Binder edits at a helical site on Mobilization protein from Clostridium botulinum

This site posed a problem of mixed chemistry. It was largely helical, with leucines and isoleucines exposed among acidic and basic side chains, so a binder had to cover hydrocarbon without stranding the charges next to it. The target was Mobilization protein from Clostridium botulinum, possibly a single domain of it, and the binder was an antibody Fv. All structures and outcomes here were computed, and none was confirmed by experiment.

Target sequence: MCTNLTKTCVFRVSEKEKKDINKKAESNNLKPSEYLRKKVLEPNMNTINDLLDLRELYIKENIDITFLNKVIADLLNLQK

Starting design: VH: QVQLKESGPGLVAPSQSLSITCTVSGLSLTKSDFNWVRQPPGKGLEWLGMILRGGTTDYNSTLKSRLSISKDNSKSQIFLKMNSLQTIDDARYYCVRSNEYLQQLDYWGQGTLVTVSA VL: QAVVTQESALTTSPGETVTLTCRSSTGPIDEYNLPNWVQEKPDHLFTGLIGATSNRVPGVPARFSGSLIGDKAALTITGAQTEDEAIYFCALIINNHWVFGGGTKLTVL

Backbone model:
């Protein structure tokens, strides 16, 4: 998706927190700002997409998806 | 803006096959699930089946032997085929999007009326 | 052979609160049934209102809310408007398949 990012959010962190954020961003091949934006706005989307792939497999194999639907919904609500 | 538009034959002779196309705009077929639903005249709604974002299909158990759902992601089209139509299959047929996350049945087409008569 | 049952008709007045209910023949409705509420207006205009029990579809007025009340799913319209006159269907996931209720005709006088 091509999105025009025109606004800035600023917050303060300790030196240790900054180092931790930078390390986590590097481990994900992201700039710190990209990493933070992803974690704040779209947390657990990789996990949710994996669960959606699993749900599709369950439907294909005629396995009850009731609890999987709830887990996906709960994860989306926590990200709210 | 999201739009779903069904296009079908209108009249179908008994024992013939029905083919309906749902043309989708404003949504990617690779990121949404879709359902077919019908409403017989003066009656309620009946779920026919679904096709998931990855192409997996599932069907109403009583109609499964007569139904086939498929899609073409590049054309943004979803297809319903139903065999061996009888007058009990008279209905308005709807294409319905379900949000893949919460399974909300949020976007509905206008439906296309199908009448089975000689 | 699950049957989903709704009131056939309800009447309310502008500004009043009305609750529509949805019951399943298979047992108590819970969040695992992913209760949905859909509105039908003339001519055959369907729009989704609520899914997964209480999650309002974007753009739906805040006066529409969904809940579980006892063994039933419920749609509550707080402060009904004349434009809310419509047929309302509930839909449930039962054994991985959608099952629709018979619909409730809401009249707003």
């Amino acid at each position: 998706m091509c999105t025009n990012l025109t606004k800035t959010c600023v917050f303060r962190v300790s030196e240790k927190e900054k180092k931790d954020i930078n390390k986590k961003a590097e481990s994900n091949n992201l700039k710190p700002s990209e990493y933070l934006r992803k974690k704040v706005l779209e947390p657990n989307m990789n996990t949710i997409n994996d669960l959606l792939d699993l749900r599709e497999l369950y439907i294909k194999e005629n396995i009850d998806i009731t609890f999987l639907n709830k887990v996906i919904a709960d994860l989306l609500n926590l990200q709210k | 803006q999201v739009q779903l538009k069904e296009s079908g034959p209108g009249l179908v002779a008994p024992s013939q096959s029905l083919s309906i196309t749902c043309t989708v705009s404003g949504l990617s077929l690779t990121k949404s699930d879709f359902n077919w639903v019908r409403q017989p005249p003066g009656k309620g709604l009946e779920w026919l089946g679904m096709i998931l974002r990855g192409g997996t299909t599932d069907y109403n158990s009583t109609l499964k032997s007569r139904l086939s759902i498929s899609k073409d992601n590049s054309k943004s089209q979803i297809f319903l085929k139903m065999n061996s139509l009888q007058t009990i299959d008279d209905a308005r047929y709807y294409c319905v999007r379900s949000n893949e996350y919460l399974q909300q049945l949020d976007y509905w087409g206008q439906g296309t009326l199908v009448t089975v008569s000689a | 052979q699950a049957v989903v049952t709704q009131e056939s008709a309800l009447t309310t007045s502008p500004g009043e609160t009305v609750t529509l209910t949805c019951r399943s023949s298979t047992g108590p409705i819970d969040e695992y049934n992913l209760p949905n509420w859909v509105q039908e207006k003339p001519d055959h205009l369907f729009t989704g209102l609520i899914g997964a029990t209480s999650n309002r579809v974007p753009g739906v007025p805040a006066r529409f809310s969904g809940s579980l009340i006892g063994d039933k799913a419920a749609l509550t319209i707080t402060g009904a408007q004349t434009e809310d006159e419509a047929i309302y269907f509930c839909a449930l996931i039962i054994n991985n398949h959608w099952v629709f209720g018979g619909g409730t005709k809401l009249t707003v006088l």

Binder residues carry H: for the heavy chain or L: for the light chain, and residues without a prefix belong to the target. Numbering runs sequentially along each chain and follows no antibody scheme. A script chose the edits, and each mutant was built on and compared with the best design so far, the incumbent.

Mutant 1. H:R53F and H:T56G altered CDR-H2. H:Arg53 had lain against Leu52 and formed a salt bridge with Asp53, while H:Thr56 had touched Lys60 and hydrogen-bonded to Glu56 through both side chain and backbone. Applied to this binder, the pair was predicted to be detrimental to binding, and the starting design stayed. No reliable pose emerged. Phenylalanine cannot pair with a carboxylate and glycine has no hydroxyl, so lost polar bonding was a plausible cause, though the two edits could not be separated.

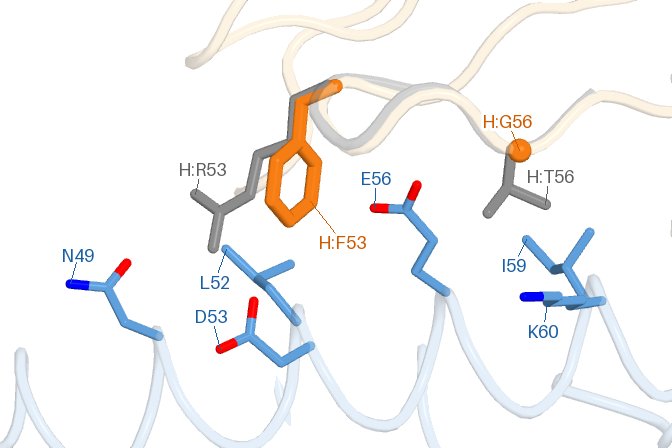
H:R53F and H:T56G overlaid on the earlier pose near Leu52, Asp53, Glu56 and Lys60, with old side chains gray, new ones orange and target residues blue. Only one of the repeated predictions is pictured each time, with dashes for its possible hydrogen bonds; the text follows the consensus of the predictions, so the two can differ.

Mutant 2. H:L52N and H:Y101D replaced two large side chains. H:Leu52 had rested on Glu56 and Ile59, and H:Tyr101, in CDR-H3, had covered Met45, Ile48, Leu52 and Leu76. Carrying these edits, the binder was expected to attach less firmly, and both were dropped. The complex could not be modelled with confidence. Each edit put a small polar group against hydrocarbon, and the aspartate in particular may have been costly to strip of water there.

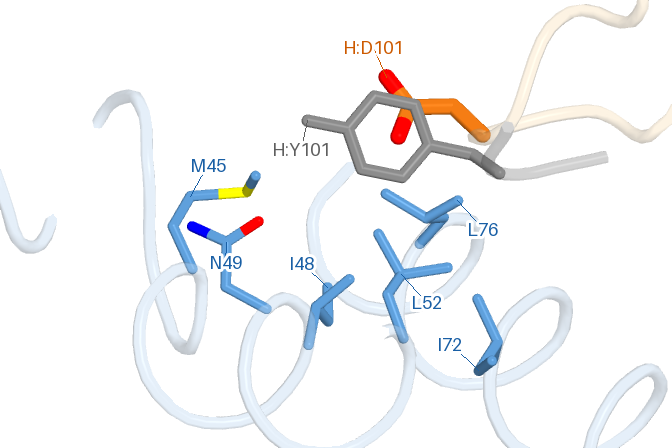
H:Y101D superimposed on the earlier pose beside Met45, Ile48, Leu52 and Leu76.

Mutant 3. H:G54R was paired with L:N33H. H:Gly54 had offered only a backbone hydrogen bond to Glu56, and L:Asn33 had made no lasting target contact. The mutant's predicted affinity was higher, and it became the incumbent. H:Arg54 kept the backbone bond, lay along Asp53 and Glu56, and formed a salt bridge with Asp53. Elsewhere, H:Gln103 came to touch Arg55. Since L:His33 stayed clear of the target, a positive charge beside two acids was the likelier explanation, although neither edit was tested alone.

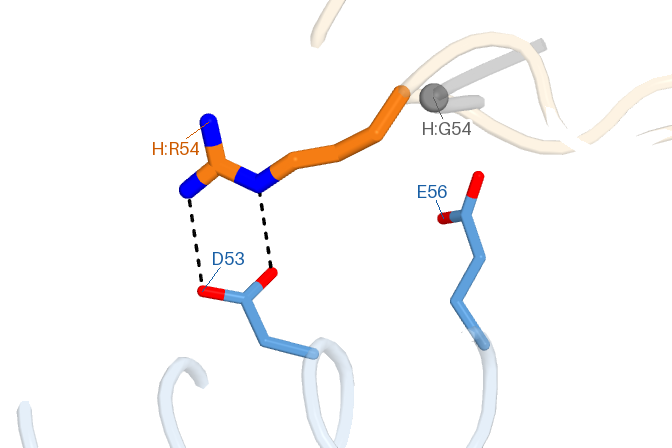
H:G54R with the target's Asp53 and Glu56.

Mutant 4. H:R54F and H:Y101W exchanged the arginine that met Asp53 and Glu56, and the tyrosine that covered Met45, Ile48, Leu52 and Leu76. Together they were predicted to be severely detrimental to binding, and neither was kept. No trustworthy pose was found. Phenylalanine would have given up the salt bridge and set a nonpolar ring beside acids, while tryptophan may have been too bulky for its patch. Either could have been responsible.

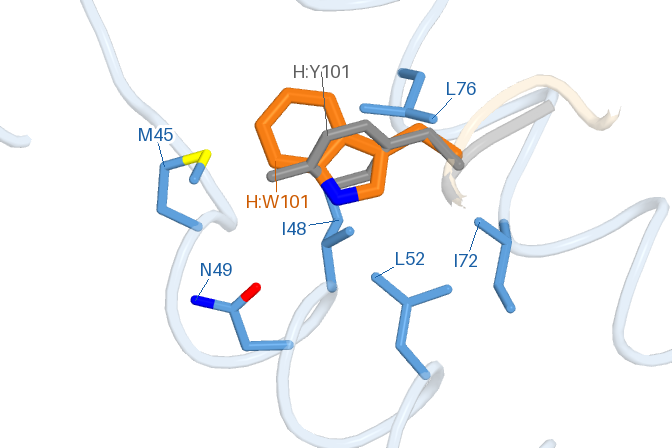
H:Y101W among Met45, Ile48, Leu52 and Leu76.

Mutant 5. L:Y32G removed a CDR-L1 ring that had leaned on Thr66 and Lys70. With this single edit, the binder was modelled as attaching far more firmly, and the mutant took over as incumbent. The backbone of L:Gly32 hydrogen-bonded to Asn69. The backbone of H:Tyr101 also bonded to Arg55, H:Leu102 reached Ile72 and L:Asp30 met Lys70, while H:Gln103 left Arg55. These scattered changes suggested that the tyrosine, despite its own contacts, had kept the binder from seating well.

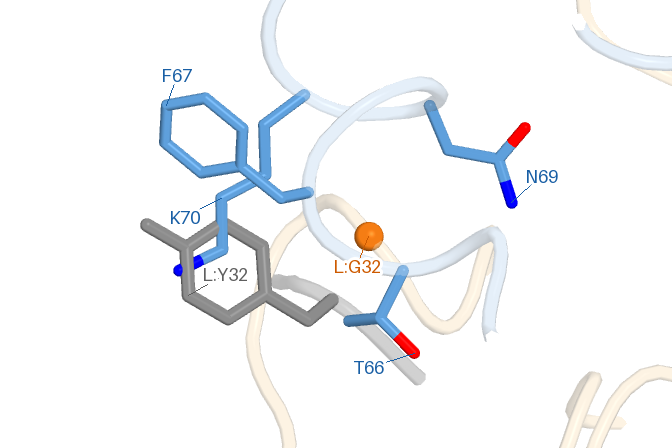
L:Y32G next to Thr66, Phe67, Asn69 and Lys70.

Mutant 6. H:T56G returned, this time with L:E31Y. H:Thr56 had bonded to Glu56 and touched Lys60, whereas L:Glu31 had only grazed Lys70. Predicted affinity was about the same as the incumbent's, and the edits were set aside. H:Gly56 retained the backbone bond to Glu56, and L:Tyr31 spread over Lys70, Ala73 and Asp74, hydrogen-bonding to the last. H:Arg53 gained a bond to Asn49, and H:Leu102 lost Ile72. Gains and losses may have cancelled. The tolerance of glycine here pointed toward H:R53F as the trouble in mutant 1, though the background differed.

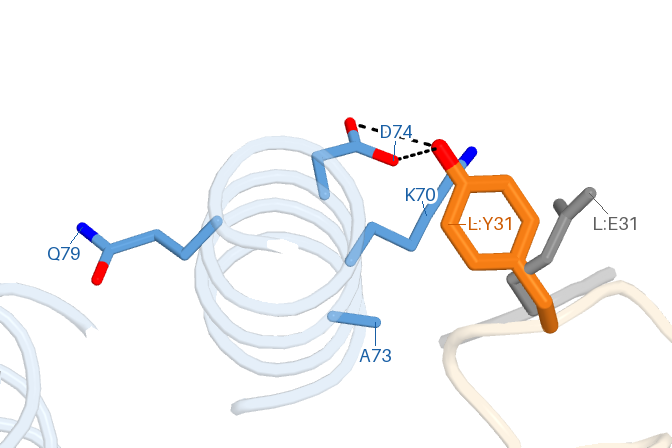
L:E31Y alongside Lys70, Ala73 and Asp74.

Mutant 7. H:Y101N and H:L102V shortened neighbouring CDR-H3 residues. The tyrosine had covered its nonpolar patch and bonded through its backbone to Arg55, and the leucine had touched Ile72, Ala73 and Leu76. The pair was predicted to be roughly neutral for binding, so the incumbent stood. H:Asn101 only brushed Met45 and Leu76, and H:Val102 scarcely reached Leu76. L:Asn55 gained a hydrogen bond to Lys80, while H:Asp33 sat near the like-charged Glu56. The contacts did not explain why so much lost packing cost so little, but the tyrosine was evidently not essential in this background.

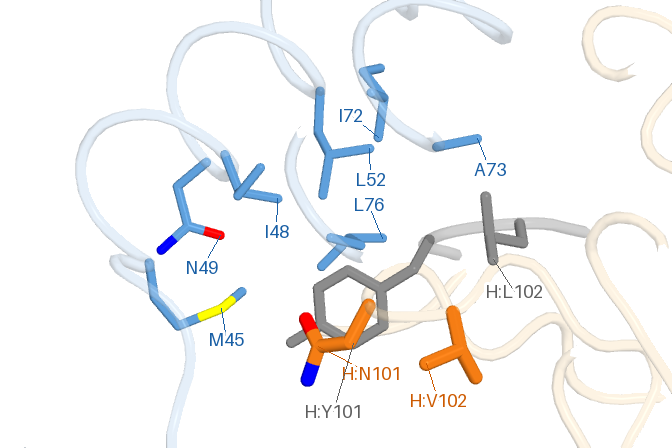
H:Y101N and H:L102V facing Met45, Ile48, Leu52, Ile72, Ala73 and Leu76.

Mutant 8. L:G32D and L:L34H changed two residues that met Asn69, the glycine by a backbone hydrogen bond and the leucine by side-chain contact. Carrying both, the binder was expected to attach far less firmly, and they were discarded. The pose was too uncertain to interpret. A side chain at L:32 may again have obstructed close approach, consistent with mutant 5, but the more polar histidine at L:34 could also have contributed.

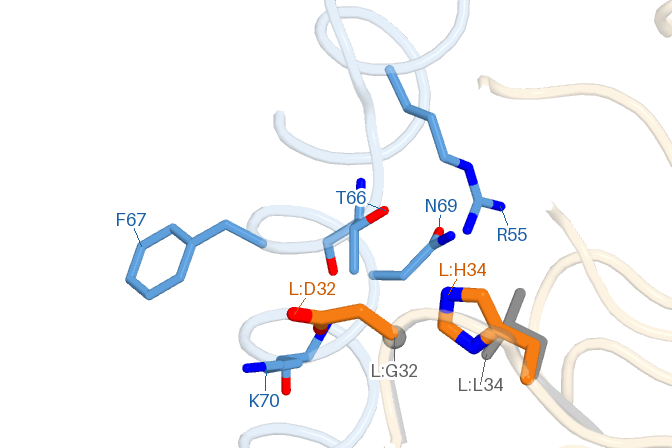
L:G32D and L:L34H placed on the earlier pose near Arg55, Thr66, Asn69 and Lys70.

Mutant 9. H:L102I was combined with L:N55A. H:Leu102 had sat against Ile72, Ala73 and Leu76, and L:Asn55, in CDR-L2, had lacked a steady partner. Computed affinity was essentially unchanged, and the incumbent remained. H:Ile102 lay against Leu78 instead, and L:Ala55 made no stable contact. One nonpolar contact had apparently substituted for another, suggesting that this surface did not demand a particular aliphatic shape.

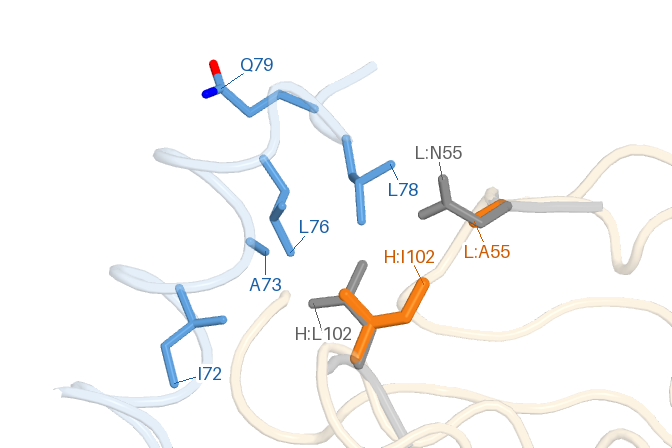
H:L102I and L:N55A, with Ile72, Ala73, Leu76 and Leu78 drawn.

Mutant 10. H:L102V alone trimmed the leucine that met Ile72, Ala73 and Leu76. The edit was predicted to be about neutral for binding and was not retained. The valine made only glancing contact with Leu76. L:Asn55 bonded to Lys80, while L:Asp30 lost its packing and salt bridge with Lys70. Either these changes balanced or the leucine's contacts had been worth little, in keeping with mutants 7 and 9.

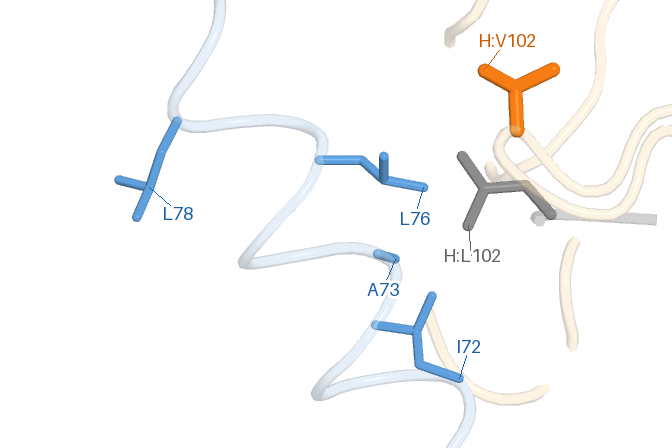
H:L102V near Ile72, Ala73, Leu76 and Leu78.

Mutant 11. H:G55V and L:D30N changed a glycine whose backbone had bonded to Glu56 and an aspartate that had formed a salt bridge with Lys70. With them, the binder was expected to attach about as firmly as before, and the incumbent held. H:Val55 preserved the backbone bond, which needed no particular side chain. L:Asn30 left Lys70 and merely skimmed Thr66. That salt bridge had probably added little, as is common for ion pairs exposed to water.

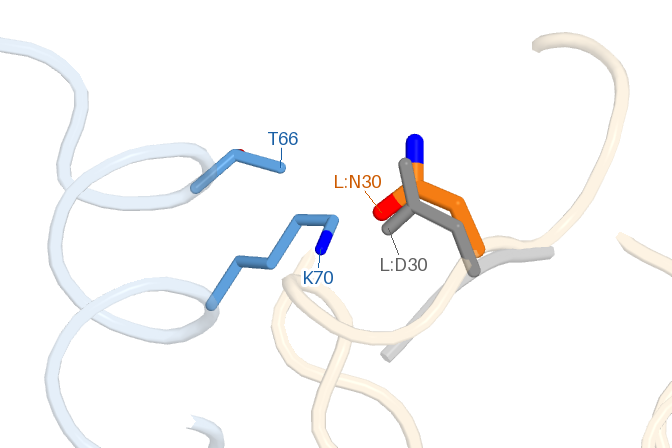
L:D30N beside Thr66 and Lys70.

Mutant 12. H:E100P and H:L102F flanked H:Tyr101. The glutamate had touched Leu52 and bonded through its backbone to Arg55, and the leucine had met Ile72, Ala73 and Leu76. Predicted affinity rose, making this mutant the incumbent. H:Pro100 kept the bond to Arg55, and H:Phe102 lay across Leu76, Asn77 and Lys80. H:Tyr101 traded its backbone bond to Arg55 for a hydrogen bond to Asn49, L:Asn55 bonded to Lys80, and L:Asp30 slipped off Lys70. Proline may have stiffened the loop while removing a charge from beside Leu52, and the ring may have covered surface that the aliphatic residues missed. Credit could not be divided between them.

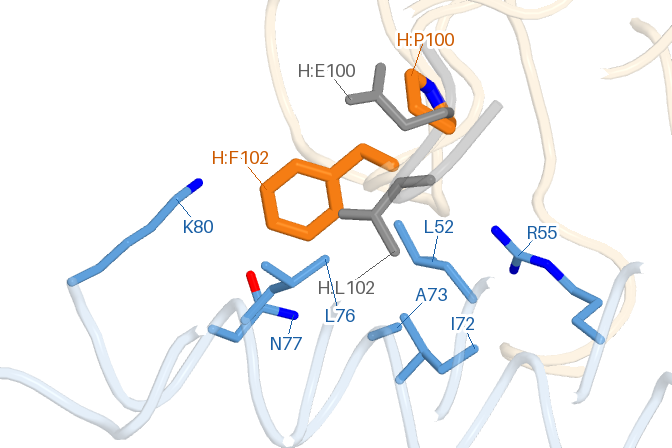
H:E100P and H:L102F with Leu52, Arg55, Leu76, Asn77 and Lys80.

Mutant 13. H:D58N and L:H97Q altered an aspartate that had rested on Ile59 and a CDR-L3 histidine with no persistent target contact. Applied together, they were predicted to be roughly neutral for binding, and neither went forward. H:Asn58 still touched Ile59, although H:Met50 no longer did, and L:Gln97 stayed out of contact. The similar shapes of aspartate and asparagine probably mattered more here than charge.

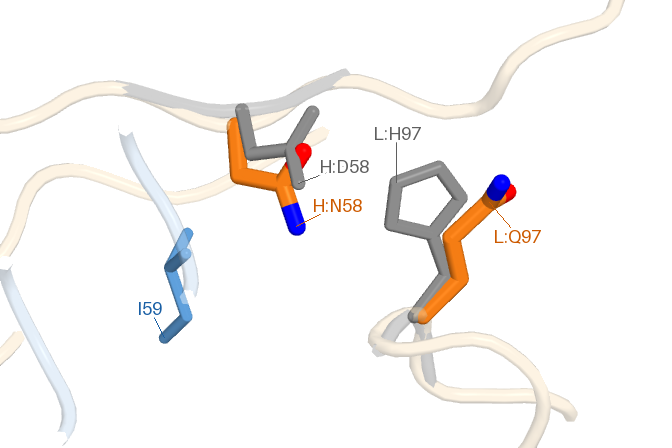
H:D58N and L:H97Q, with the target's Ile59 shown.

Mutant 14. H:S98A and H:Q104M changed two CDR-H3 residues that had not consistently touched the target. The binder was modelled as attaching with much the same firmness, and the incumbent was unchanged. Neither replacement engaged the target, so the added nonpolar character presumably had nothing on it to cover.

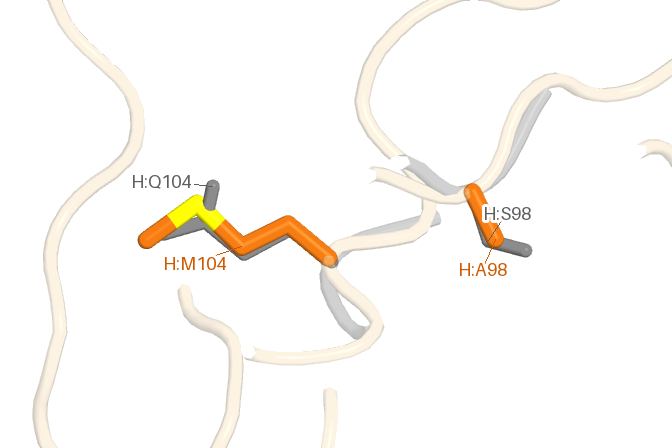
H:S98A and H:Q104M, with no target residue near enough to be drawn.

Mutant 15. H:D58N was tried with L:D30T. H:Asp58 had contacted Ile59, and L:Asp30 had by then only brushed Thr66. Predicted affinity matched the incumbent's closely, and the pair was passed over. H:Asn58 again kept Ile59 as H:Met50 lost it, and L:Thr30 remained marginal against Thr66. As in mutant 11, the charge at L:30 appeared dispensable.

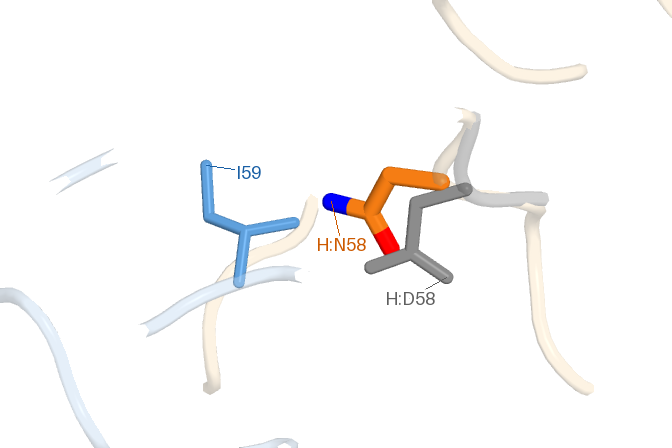
H:D58N against Ile59.

Mutant 16. H:D58N was joined by L:E31D, changing the aspartate on Ile59 and a glutamate that had grazed Lys70. The combination was predicted to be close to neutral for binding and was left behind. The contacts around Ile59 shifted as in mutants 13 and 15. L:Asp31 lay near the like-charged Asp74 without evident penalty, perhaps because water screened the two acids at the edge of the interface.

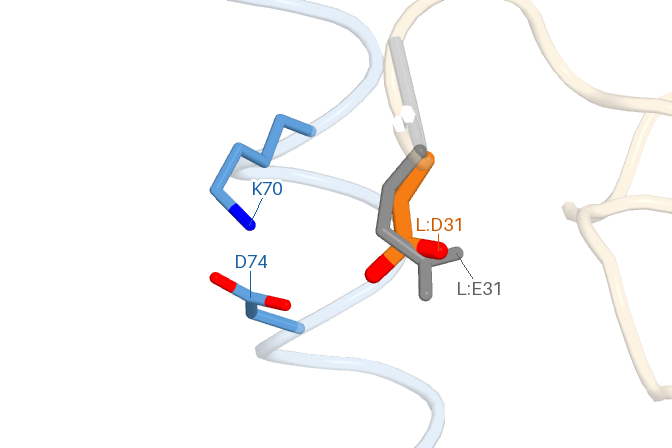
L:E31D near Lys70 and Asp74.

Mutant 17. H:R54N and L:G32Y replaced the arginine that met Asp53 and Glu56 and the glycine that bonded to Asn69. Carrying them, the binder was expected to attach far less firmly, and the incumbent stayed. H:Asn54 hydrogen-bonded to Glu56 but had no salt bridge to Asp53, while L:Tyr32 pressed on Thr66, Phe67 and Lys70 without the bond to Asn69. H:Gly55 and H:Thr56 lost their hydrogen bonds to Glu56. H:Arg53 now touched Glu56, and H:Asp33 paired with Arg55 but approached Glu56 too. Given mutant 5, the restored tyrosine might have explained much of the loss, though the missing arginine may have added to it.

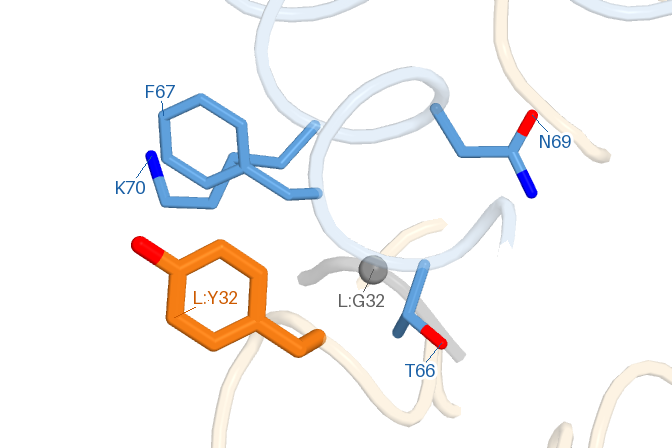
L:G32Y beside Thr66, Phe67, Asn69 and Lys70.

The best design overall was mutant 12, which carried H:G54R, H:E100P, H:L102F, L:Y32G and L:N33H. It had a confidently modelled interface and was predicted to bind far better than the starting design.

Final design: VH: QVQLKESGPGLVAPSQSLSITCTVSGLSLTKSDFNWVRQPPGKGLEWLGMILRRGTTDYNSTLKSRLSISKDNSKSQIFLKMNSLQTIDDARYYCVRSNPYFQQLDYWGQGTLVTVSA VL: QAVVTQESALTTSPGETVTLTCRSSTGPIDEGHLPNWVQEKPDHLFTGLIGATSNRVPGVPARFSGSLIGDKAALTITGAQTEDEAIYFCALIINNHWVFGGGTKLTVL

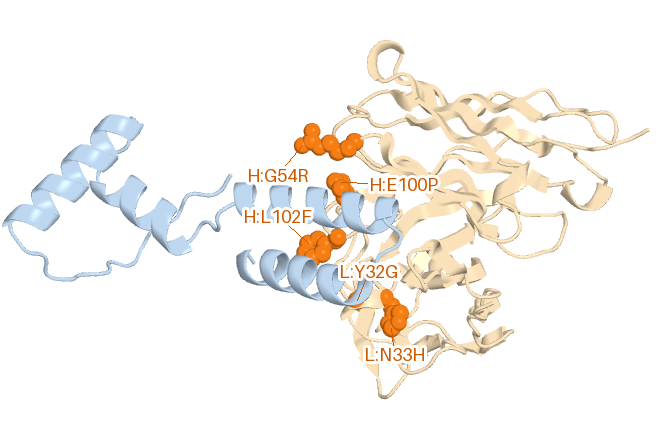
The whole final complex, with the target pale blue, the binder pale orange and side chains that differ from the start as orange spheres.

The predictions most clearly favored glycine at L:32, with its backbone bonded to Asn69, the only gain traced to a single edit. Nearby, the final design kept L:Leu34 on Asn69, L:Ile93 on Ile65 and L:Asn96 bonded to the backbone of Ile63 and Ile65, though the last two were never varied. Opposite the acidic Asp53 and Glu56, the predictions favored arginines at H:53 and H:54, supported by backbone hydrogen bonds from H:54 through H:56, with H:Leu52 covering Ile59. In CDR-H3 they favored proline at H:100 together with phenylalanine at H:102, which reached Leu76, Asn77 and Lys80. Tyrosine suited the nonpolar patch under H:101, although a mutant with asparagine there held level.

The predictions argued against restoring tyrosine at L:32. On the weaker evidence of paired edits, they also disfavored aspartate there, histidine at L:34, loss of either CDR-H2 arginine, asparagine at H:52, and aspartate or tryptophan at H:101. The edits tried at L:30, L:31, H:58 and the non-contacting H:98, H:104 and L:97 offered little predicted gain or loss.